Student: The target is a winged helix DNA-binding domain-containing protein from Candidatus Marsarchaeota group 2: MSERVKIRLYILLTLYVYRELSFMGIYKILNGRFKLTKGRLDYHLKQLCQEGLLTYRKSFPFLDGSRVKYRITQKGIDEITEIRNMIEVHIGDFDNEH

The starting antibody Fv, numbered sequentially along each chain, is: VH: QVQLQESGAEVMKPGASVKISCKATGYVFTLYFMEWVKQRPGHGLEWIGEINPLFGHPYYNEKFKGKATFTADTSSNTAYMQLSSLTSEDSAVYYCARLSSGLNYWGQGTTLTVSS VL: DIELTQSPATLSVTPGDSVSLSCRASQSILDQLHWYQQKSHESPRLLIKYASELASGIPSRFSGSGSGTDFTLSINSVETEDFGMYFCQQSLQFPFTFGGGTKLEIK

Backbone model:
């Protein structure tokens, strides 16, 4: 699995759990797992928004200095749900064999 | 086969509270968000909000904050919506619906009548 | 809130006619638009997901098109079982919102 695909998946999973985060919120969570520049993260977030997997809104100024909040869309949730459903089906097949 | 079974019709007095249940069968309950929708004659369909049953995280339409409360019980695969401080404006049919590529499965609806 | 405007409000047709129903969004929702059918005394049923994808078990006479702000549900050769209400719904942003509906009725 390419690093691009892993970073993308972790962004979606992070926003699936938290639902909405600022740019810096995402950066701090992912930077602990990946060596990401802010420019690389910005690129991935823009791509995910173009694909309709994320959306964003302008946040009034504040807390962490970020003016943009990102949210996972239904389409983004669908991508994660399909992956998780495949895992659950596979685990179920394993249990039946044992 | 996916099924969402809601609790039965309710007749309530103003100021009371009611709790509507939605029992899910035929799929992994914690894998999909559960949505709640209100339908009144002449007012169409209104999204109340959703809950992530895996984490118990609800999100409410601002219009329904303070009115609706969502919970989920993963041991019984049942989602709940409580409506508080009932008024005649709360008289409606209430649906639960599973979120996956749209609202792809719906409960049968729970009719709530609020009258004095 | 993203407002969805459906037109016409009522569409009277004879079985065998082909029809188109319109849904317009107050701002771009990309392809995050879904269509539902609701017959009298029934729950809504998903027809079209993501503007143009046919939902499971839905007859091929139903189709959807559009993106951005203008969306169309088409029924090729209406059957008697198709009469009822049709709603569009957007899922790009919270709160999710529904159109006011189009009633498809027998002429």
């Amino acid at each position: 699995m390419s690093e691009r695909v892993k970073i993308r998946l972790y962004i979606l999973l992070t926003l699936y759990v938290y639902r909405e985060l600022s740019f810096m919120g995402i950066y701090k969570i992912l930077n602990g797992r990946f060596k990401l520049t802010k420019g690389r993260l910005d690129y991935h977030l823009k791509q995910l928004c173009q694909e309709g997997l994320l959306t964003y809104r302008k946040s009034f100024p504040f807390l962490d200095g970020s003016r943009v909040k990102y949210r996972i869309t239904q389409k983004g949730i669908d991508e994660i749900t399909e992956i998780r459903n495949m895992i659950e089906v596979h685990i179920g097949d394993f249990d039946n064999e044992h | 086969q996916v099924q969402l079974q809601e609790s039965g019709a309710e007749v309530m007095k103003p100021g009371a509270s009611v709790k509507i249940s939605c029992k899910a069968t035929g799929y992994v309950f914690t894998l999909y968000f559960m949505e709640w929708v209100k339908q009144r004659p002449g007012h169409g369909l209104e999204w109340i909000g959703e809950i992530n049953p895996l984490f118990g995280h609800p999100y409410y339409n601002e219009k329904f904050k303070g009115k609706a409360t969502f919970t989920a019980d993963t041991s019984s695969n049942t989602a709940y919506m409580q409506l508080s401080s009932l008024t005649s404006e709360d008289s409606a049919v209430y649906y639960c619906a599973r979120l996956s590529s749209g609202l792809n499965y719906w409960g049968q609806g729970t009719t709530l009548t609020v009258s004095s | 809130d993203i407002e969805l405007t459906q037109s016409p409000a009522t569409l009277s047709v004879t079985p065998g006619d082909s029809v188109s129903l319109s849904c317009r969004a107050s701002q771009s929702i990309l392809d995050q638009l879904h269509w539902y059918q609701q017959k009298s005394h029934e729950s809504p049923r998903l027809l079209i997901k993501y503007a143009s994808e046919l939902a499971s078990g839905i007859p091929s006479r139903f189709s959807g098109s559009g993106s951005g702000t203008d969306f169309t549900l088409s029924i090729n050769s209406v059957e008697t079982e198709d009469f009822g209400m049709y709603f569009c719904q957007q899922s790009l942003q919270f709160p999710f919102t529904f159109g006011g509906g189009t009633k498809l009725e027998i002429k």

Tutor: All structures and binding outcomes here are computed predictions, not measurements.

Student: Would you estimate that heavy His57 to Gln with heavy Ser101 to Asn strengthens, weakens or preserves binding?

Tutor: Strengthens, by this estimate, so this mutant becomes the running best. Heavy His57 grazes target Val17, while glutamine has no steady partner. Heavy Asn101 keeps the backbone hydrogen bond to target Asp78, replacing serine's side-chain bond with packing. Light Gln32 gains packing against target Lys75, and heavy Tyr59 loses it against target Arg71. Neither mutation can be credited alone.

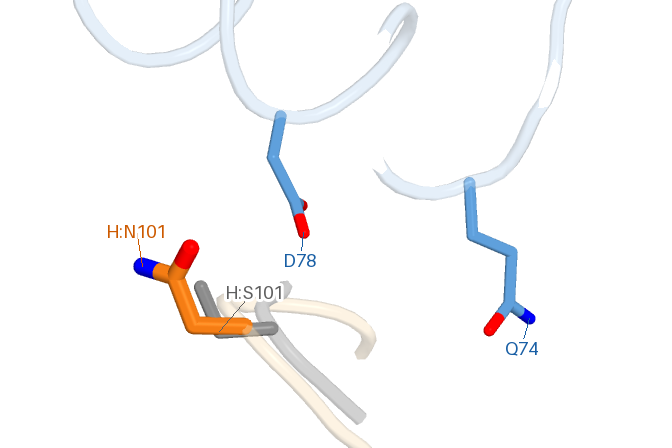
Heavy Ser101 to Asn, old side chain gray and new orange, with target Gln74 and Asp78 in blue. Dashes in these pictures mark polar contacts in a single prediction; the description keeps to bonds found in a majority of the models.

Student: Is the mutant with heavy Phe33 to Tyr and heavy Asn101 to Arg predicted to bind more strongly?

Tutor: No, it appears to bind more weakly. The tyrosine keeps phenylalanine's packing against target Tyr16 and Ile77, adding contact with target Arg19 and a hydrogen bond to target Tyr16's backbone. The new arginine meets target Asp78 as asparagine does, without a salt bridge. These contacts don't explain the decline.

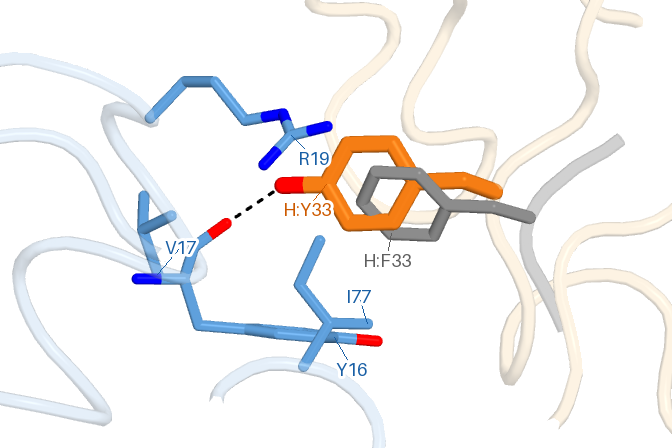
Heavy Phe33 to Tyr, with target Tyr16, Arg19 and Ile77.

Student: Does light Ser91 to Thr make the binder stick better?

Tutor: No, it makes predicted binding far worse. Serine lies against target Gln74, their backbones hydrogen bonded, whereas the mutant cannot be placed reliably. Threonine's extra methyl may crowd this close approach.

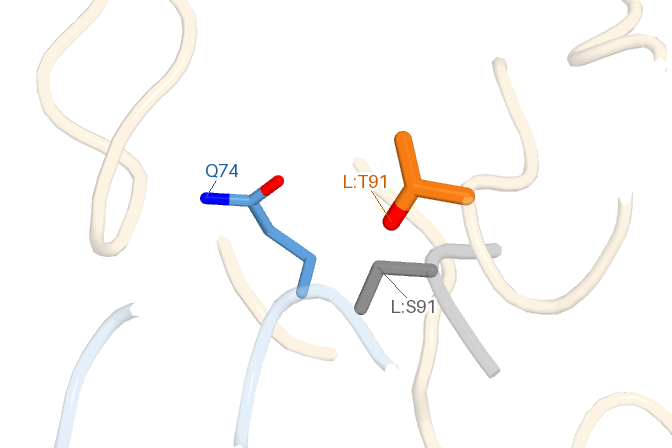
Light Ser91 to Thr, with target Gln74.

Student: If the running best acquires light Tyr50 to Phe, which way does binding move?

Tutor: Sharply downward, by prediction. Tyrosine rests against target Lys75 and hydrogen bonds to target Asp78. Without its hydroxyl, no dependable binding arrangement emerges, suggesting that this bond helps anchor the antibody.

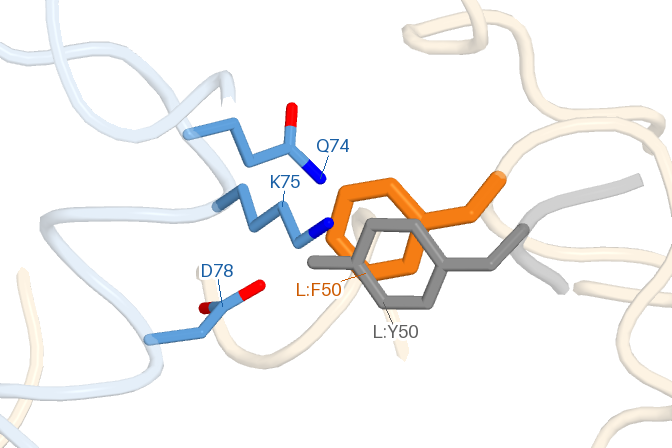
Light Tyr50 to Phe, with target Lys75 and Asp78.

Student: With light Tyr50 to Met, would binding suffer?

Tutor: Yes, predicted binding suffers badly, and the placement is uncertain. Flexible methionine probably replaces neither the ring against target Lys75 nor the hydroxyl donating to target Asp78.

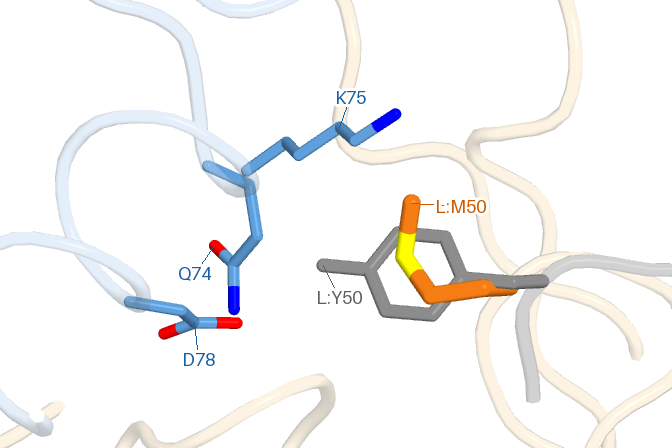
Light Tyr50 to Met, with target Lys75 and Asp78.

Student: Is heavy Ser100 to Phe an improvement or a regression?

Tutor: A predicted improvement, and it joins the running best. This CDR-H3 serine only brushes target Asp78, while phenylalanine lies along the target helix at Asp78, Thr81 and Glu82. Even polar residues offer carbon surfaces, and covering them plausibly helps. Heavy Tyr32 also gains a hydrogen bond to target Asn85, though light Gln93 lets go of target Thr55.

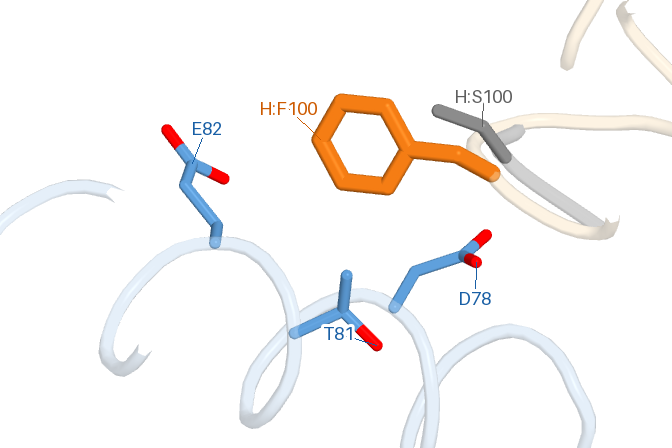
Heavy Ser100 to Phe, with target Asp78, Thr81 and Glu82.

Student: Does heavy Asn52 to Leu strengthen, weaken or preserve binding?

Tutor: Weakens it greatly, by this estimate. Asparagine hardly reaches target Tyr16, yet leucine leaves no convincing complex. Direct contacts don't explain this; perhaps the polar amide supports the shape of CDR-H2.

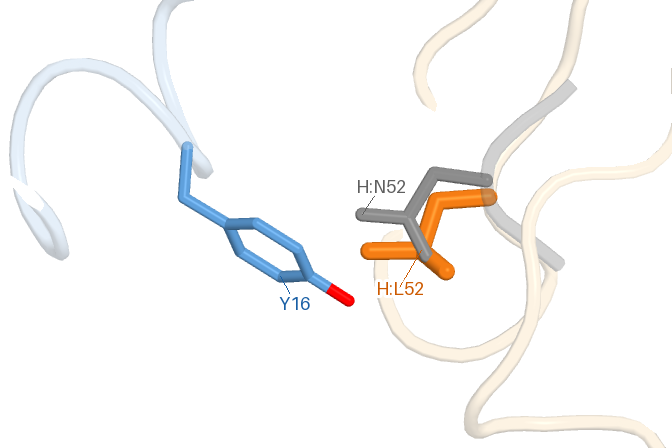
Heavy Asn52 to Leu, with target Tyr16.

Student: Is the heavy Tyr32 to Leu mutant predicted to bind more strongly?

Tutor: No, it appears to bind far more weakly. Tyrosine packs against target Thr81 and hydrogen bonds to target Asn85. With leucine, the antibody sits differently and this position meets target Tyr16, so tyrosine may help set the orientation.

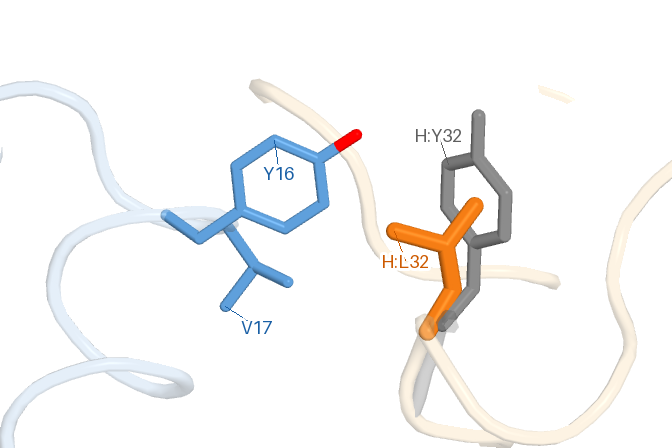
Heavy Tyr32 to Leu, with target Tyr16 and Val17 and the old binder overlaid on the new pose.

Student: Does pairing heavy Tyr32 to Leu with light Tyr50 to His make the binder stick better?

Tutor: No, predicted binding stays roughly level, and the running best stands. In a different pose, heavy Leu32 meets target Tyr16 instead of Thr81 and Asn85, and light His50 meets target Arg19 instead of Lys75 and Asp78. This arrangement may compensate for the losses, but it doesn't show that either tyrosine is dispensable in the original one.

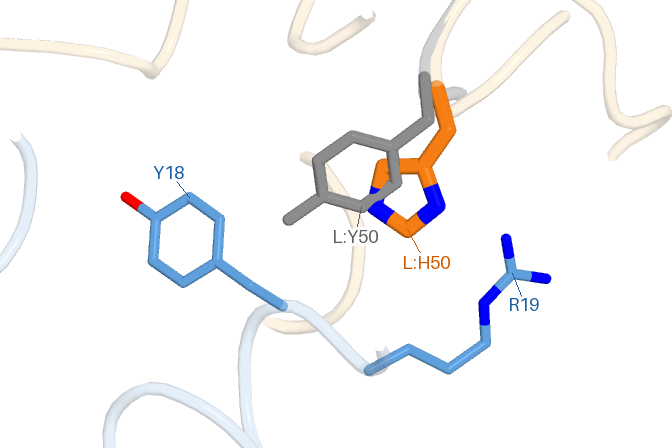
Light Tyr50 to His, with target Tyr18 and Arg19 and the old binder overlaid on the new pose.

Student: If the running best acquires heavy Leu99 to Asn, where does binding move?

Tutor: Probably nowhere; the prediction is flat, so leucine stays. It packs against target Gln74 and Ile77, while asparagine keeps only the first contact and adds a hydrogen bond there. Heavy Phe55 gains packing against target Tyr16, but heavy Tyr32 and Gln57 lose hydrogen bonds. The changes may cancel.

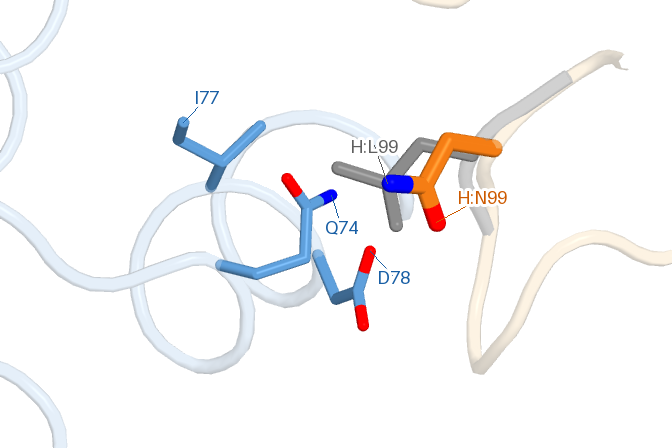
Heavy Leu99 to Asn, with target Gln74 and Ile77.

Student: With heavy Leu31 to Phe and heavy Phe100 to Pro, would binding suffer?

Tutor: Yes, severely, by prediction. Heavy Leu31 lies against target Arg84, Asn85 and Glu88, and heavy Phe100 against target Asp78, Thr81 and Glu82. The mutant finds no reliable fit. The new ring might crowd the helix, or proline might distort CDR-H3; their effects can't be separated.

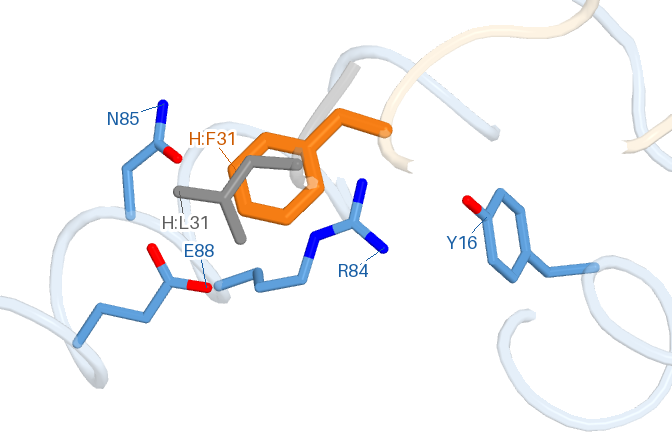
Heavy Leu31 to Phe, with target Arg84, Asn85 and Glu88.

Student: With heavy Phe100 now present, is light Tyr50 to Phe an improvement or a regression?

Tutor: A predicted regression, though less severe than before. The ring still rests against target Lys75, but the hydrogen bond to target Asp78 disappears, pointing more directly to the hydroxyl's value.

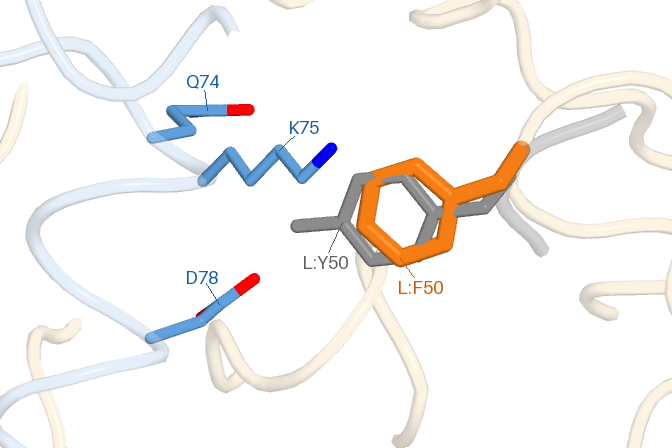
Light Tyr50 to Phe, with target Lys75 and Asp78.

Student: What is your estimate for light Tyr50 to Ile: stronger, weaker or preserved binding?

Tutor: Much weaker, by this estimate, with no trustworthy placement. Branched isoleucine cannot hydrogen bond to target Asp78 and probably fits against target Lys75 less well than a flat ring.

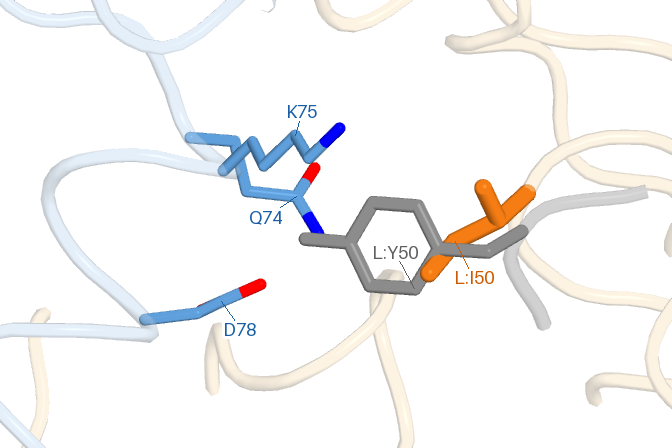
Light Tyr50 to Ile, with target Lys75 and Asp78.

Student: Is the heavy Tyr32 to Pro mutant predicted to bind more strongly?

Tutor: No, it appears far weaker. Contacts with target Thr81 and Asn85 vanish and the antibody shifts, separating heavy Leu31 from target Glu88 and heavy Phe100 from target Asp78 and Glu82. Proline lacks tyrosine's reach and may also bend CDR-H1.

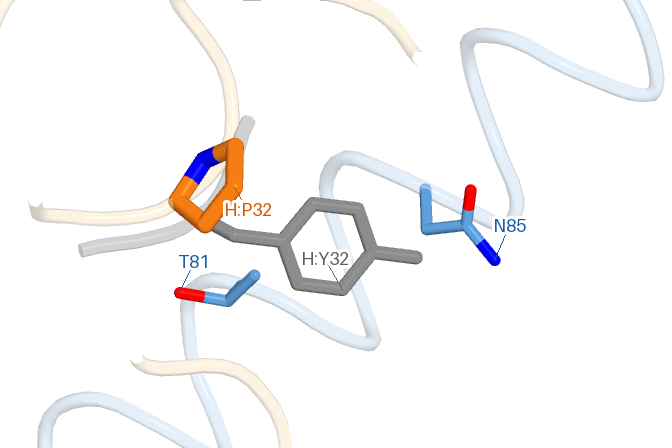
Heavy Tyr32 to Pro, with target Thr81 and Asn85.

Student: Does heavy Tyr59 to Asp make the binder stick better?

Tutor: Yes, it improves predicted binding and enters the running best. Tyrosine simply packs against target Arg19. Aspartate retains that contact and forms salt bridges with target Arg19 and Arg71, so matching this positive patch likely explains the gain. Nearby, heavy Phe33 and Gln57 engage target Arg19 as light Phe94 releases it.

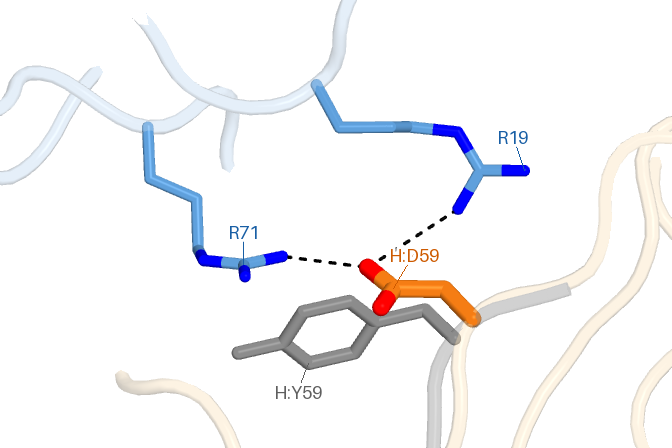
Heavy Tyr59 to Asp, with target Arg19 and Arg71.

Student: Suppose the running best acquires light Phe96 to Leu. Which way does binding move?

Tutor: It is expected to stay flat, so phenylalanine remains. Both side chains pack against target Gln74, suggesting that aromaticity is unnecessary here. Light Gln93 gains a hydrogen bond to target Thr55, while light Ser91 and heavy Gln57 lose backbone hydrogen bonds.

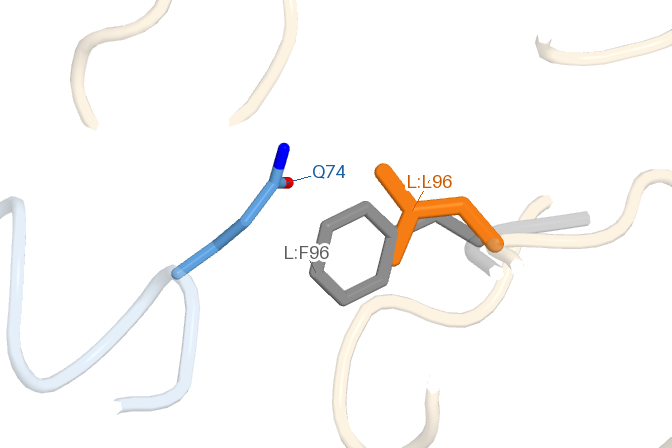
Light Phe96 to Leu, with target Gln74.

Student: With heavy Thr30 to Asp, would binding suffer?

Tutor: No, it is predicted to hold steady, and the running best is unchanged. Aspartate keeps the backbone hydrogen bond to target Arg84 and adds a salt bridge to it. The cost of stripping water from the charges may offset their attraction.

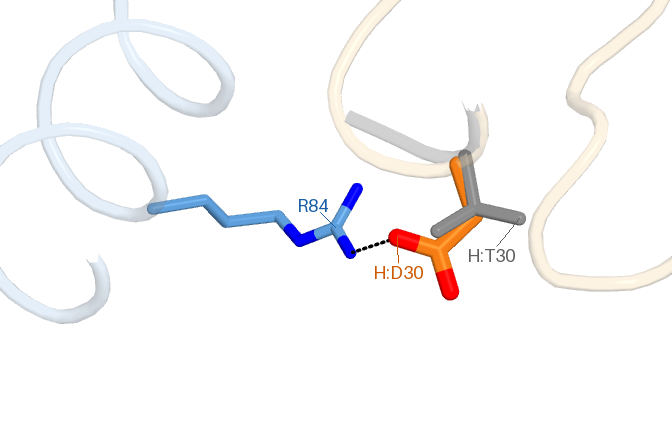
Heavy Thr30 to Asp, with target Arg84.

Student: Is heavy Asn52 to Lys an improvement or a regression?

Tutor: A large predicted regression. Asparagine skims target Tyr16 and Arg19, and lysine adds only a faint touch on target Val17. Despite some gains elsewhere, heavy Phe33 loses target Arg19, and heavy Glu35 and Glu50 lose hydrogen bonds to target Gln74. Given leucine's result too, this spot may need a compact, neutral, polar residue.

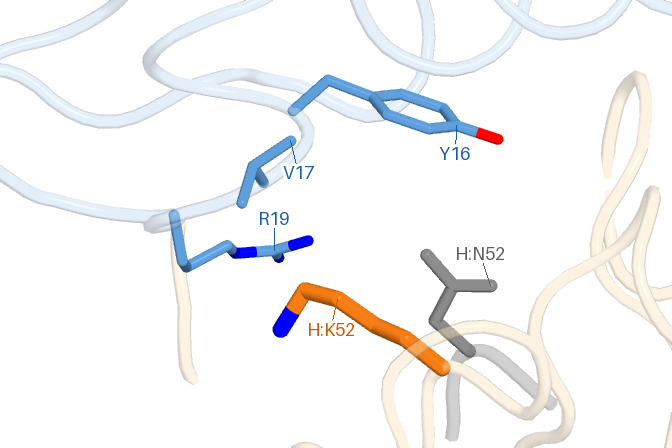
Heavy Asn52 to Lys, with target Tyr16, Val17 and Arg19.

Student: Which design is best overall?

Tutor: The one carrying the heavy mutations His57 to Gln, Tyr59 to Asp, Ser100 to Phe and Ser101 to Asn. It has a confidently modelled interface and is predicted to bind far better than the start: VH: QVQLQESGAEVMKPGASVKISCKATGYVFTLYFMEWVKQRPGHGLEWIGEINPLFGQPDYNEKFKGKATFTADTSSNTAYMQLSSLTSEDSAVYYCARLFNGLNYWGQGTTLTVSS VL: DIELTQSPATLSVTPGDSVSLSCRASQSILDQLHWYQQKSHESPRLLIKYASELASGIPSRFSGSGSGTDFTLSINSVETEDFGMYFCQQSLQFPFTFGGGTKLEIK

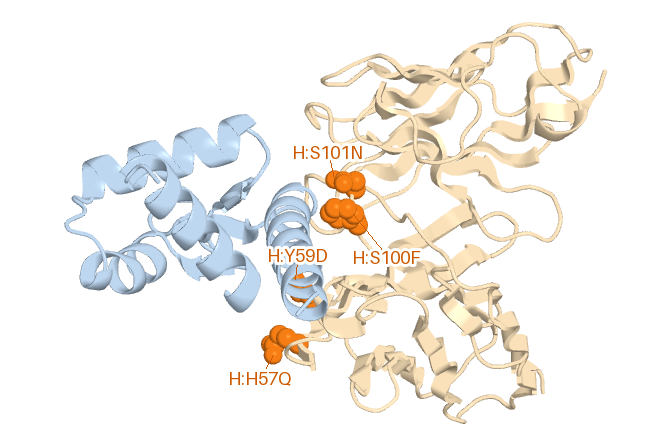
The final complex, target pale blue and binder pale orange, with side chains that differ from the start as orange spheres.

Student: What does this target want from a binder?

Tutor: The predictions favor an acid at heavy 59 facing target Arg19 and Arg71, alongside heavy Glu50, although an acid at heavy 30 facing target Arg84 brings no clear gain. Along the target helix from Lys75 to Glu88, they favor packing from heavy Leu31 and Phe100, plus tyrosines at heavy 32 and light 50 that both pack and hydrogen bond. Around target Gln74, they favor small serine at light 91, while tolerating asparagine at heavy 99 and leucine at light 96.

To preserve this pose, they argue against replacing either tyrosine, adding a branch at light 91, or putting leucine or lysine at heavy 52, however slight that position's contact with the target looks.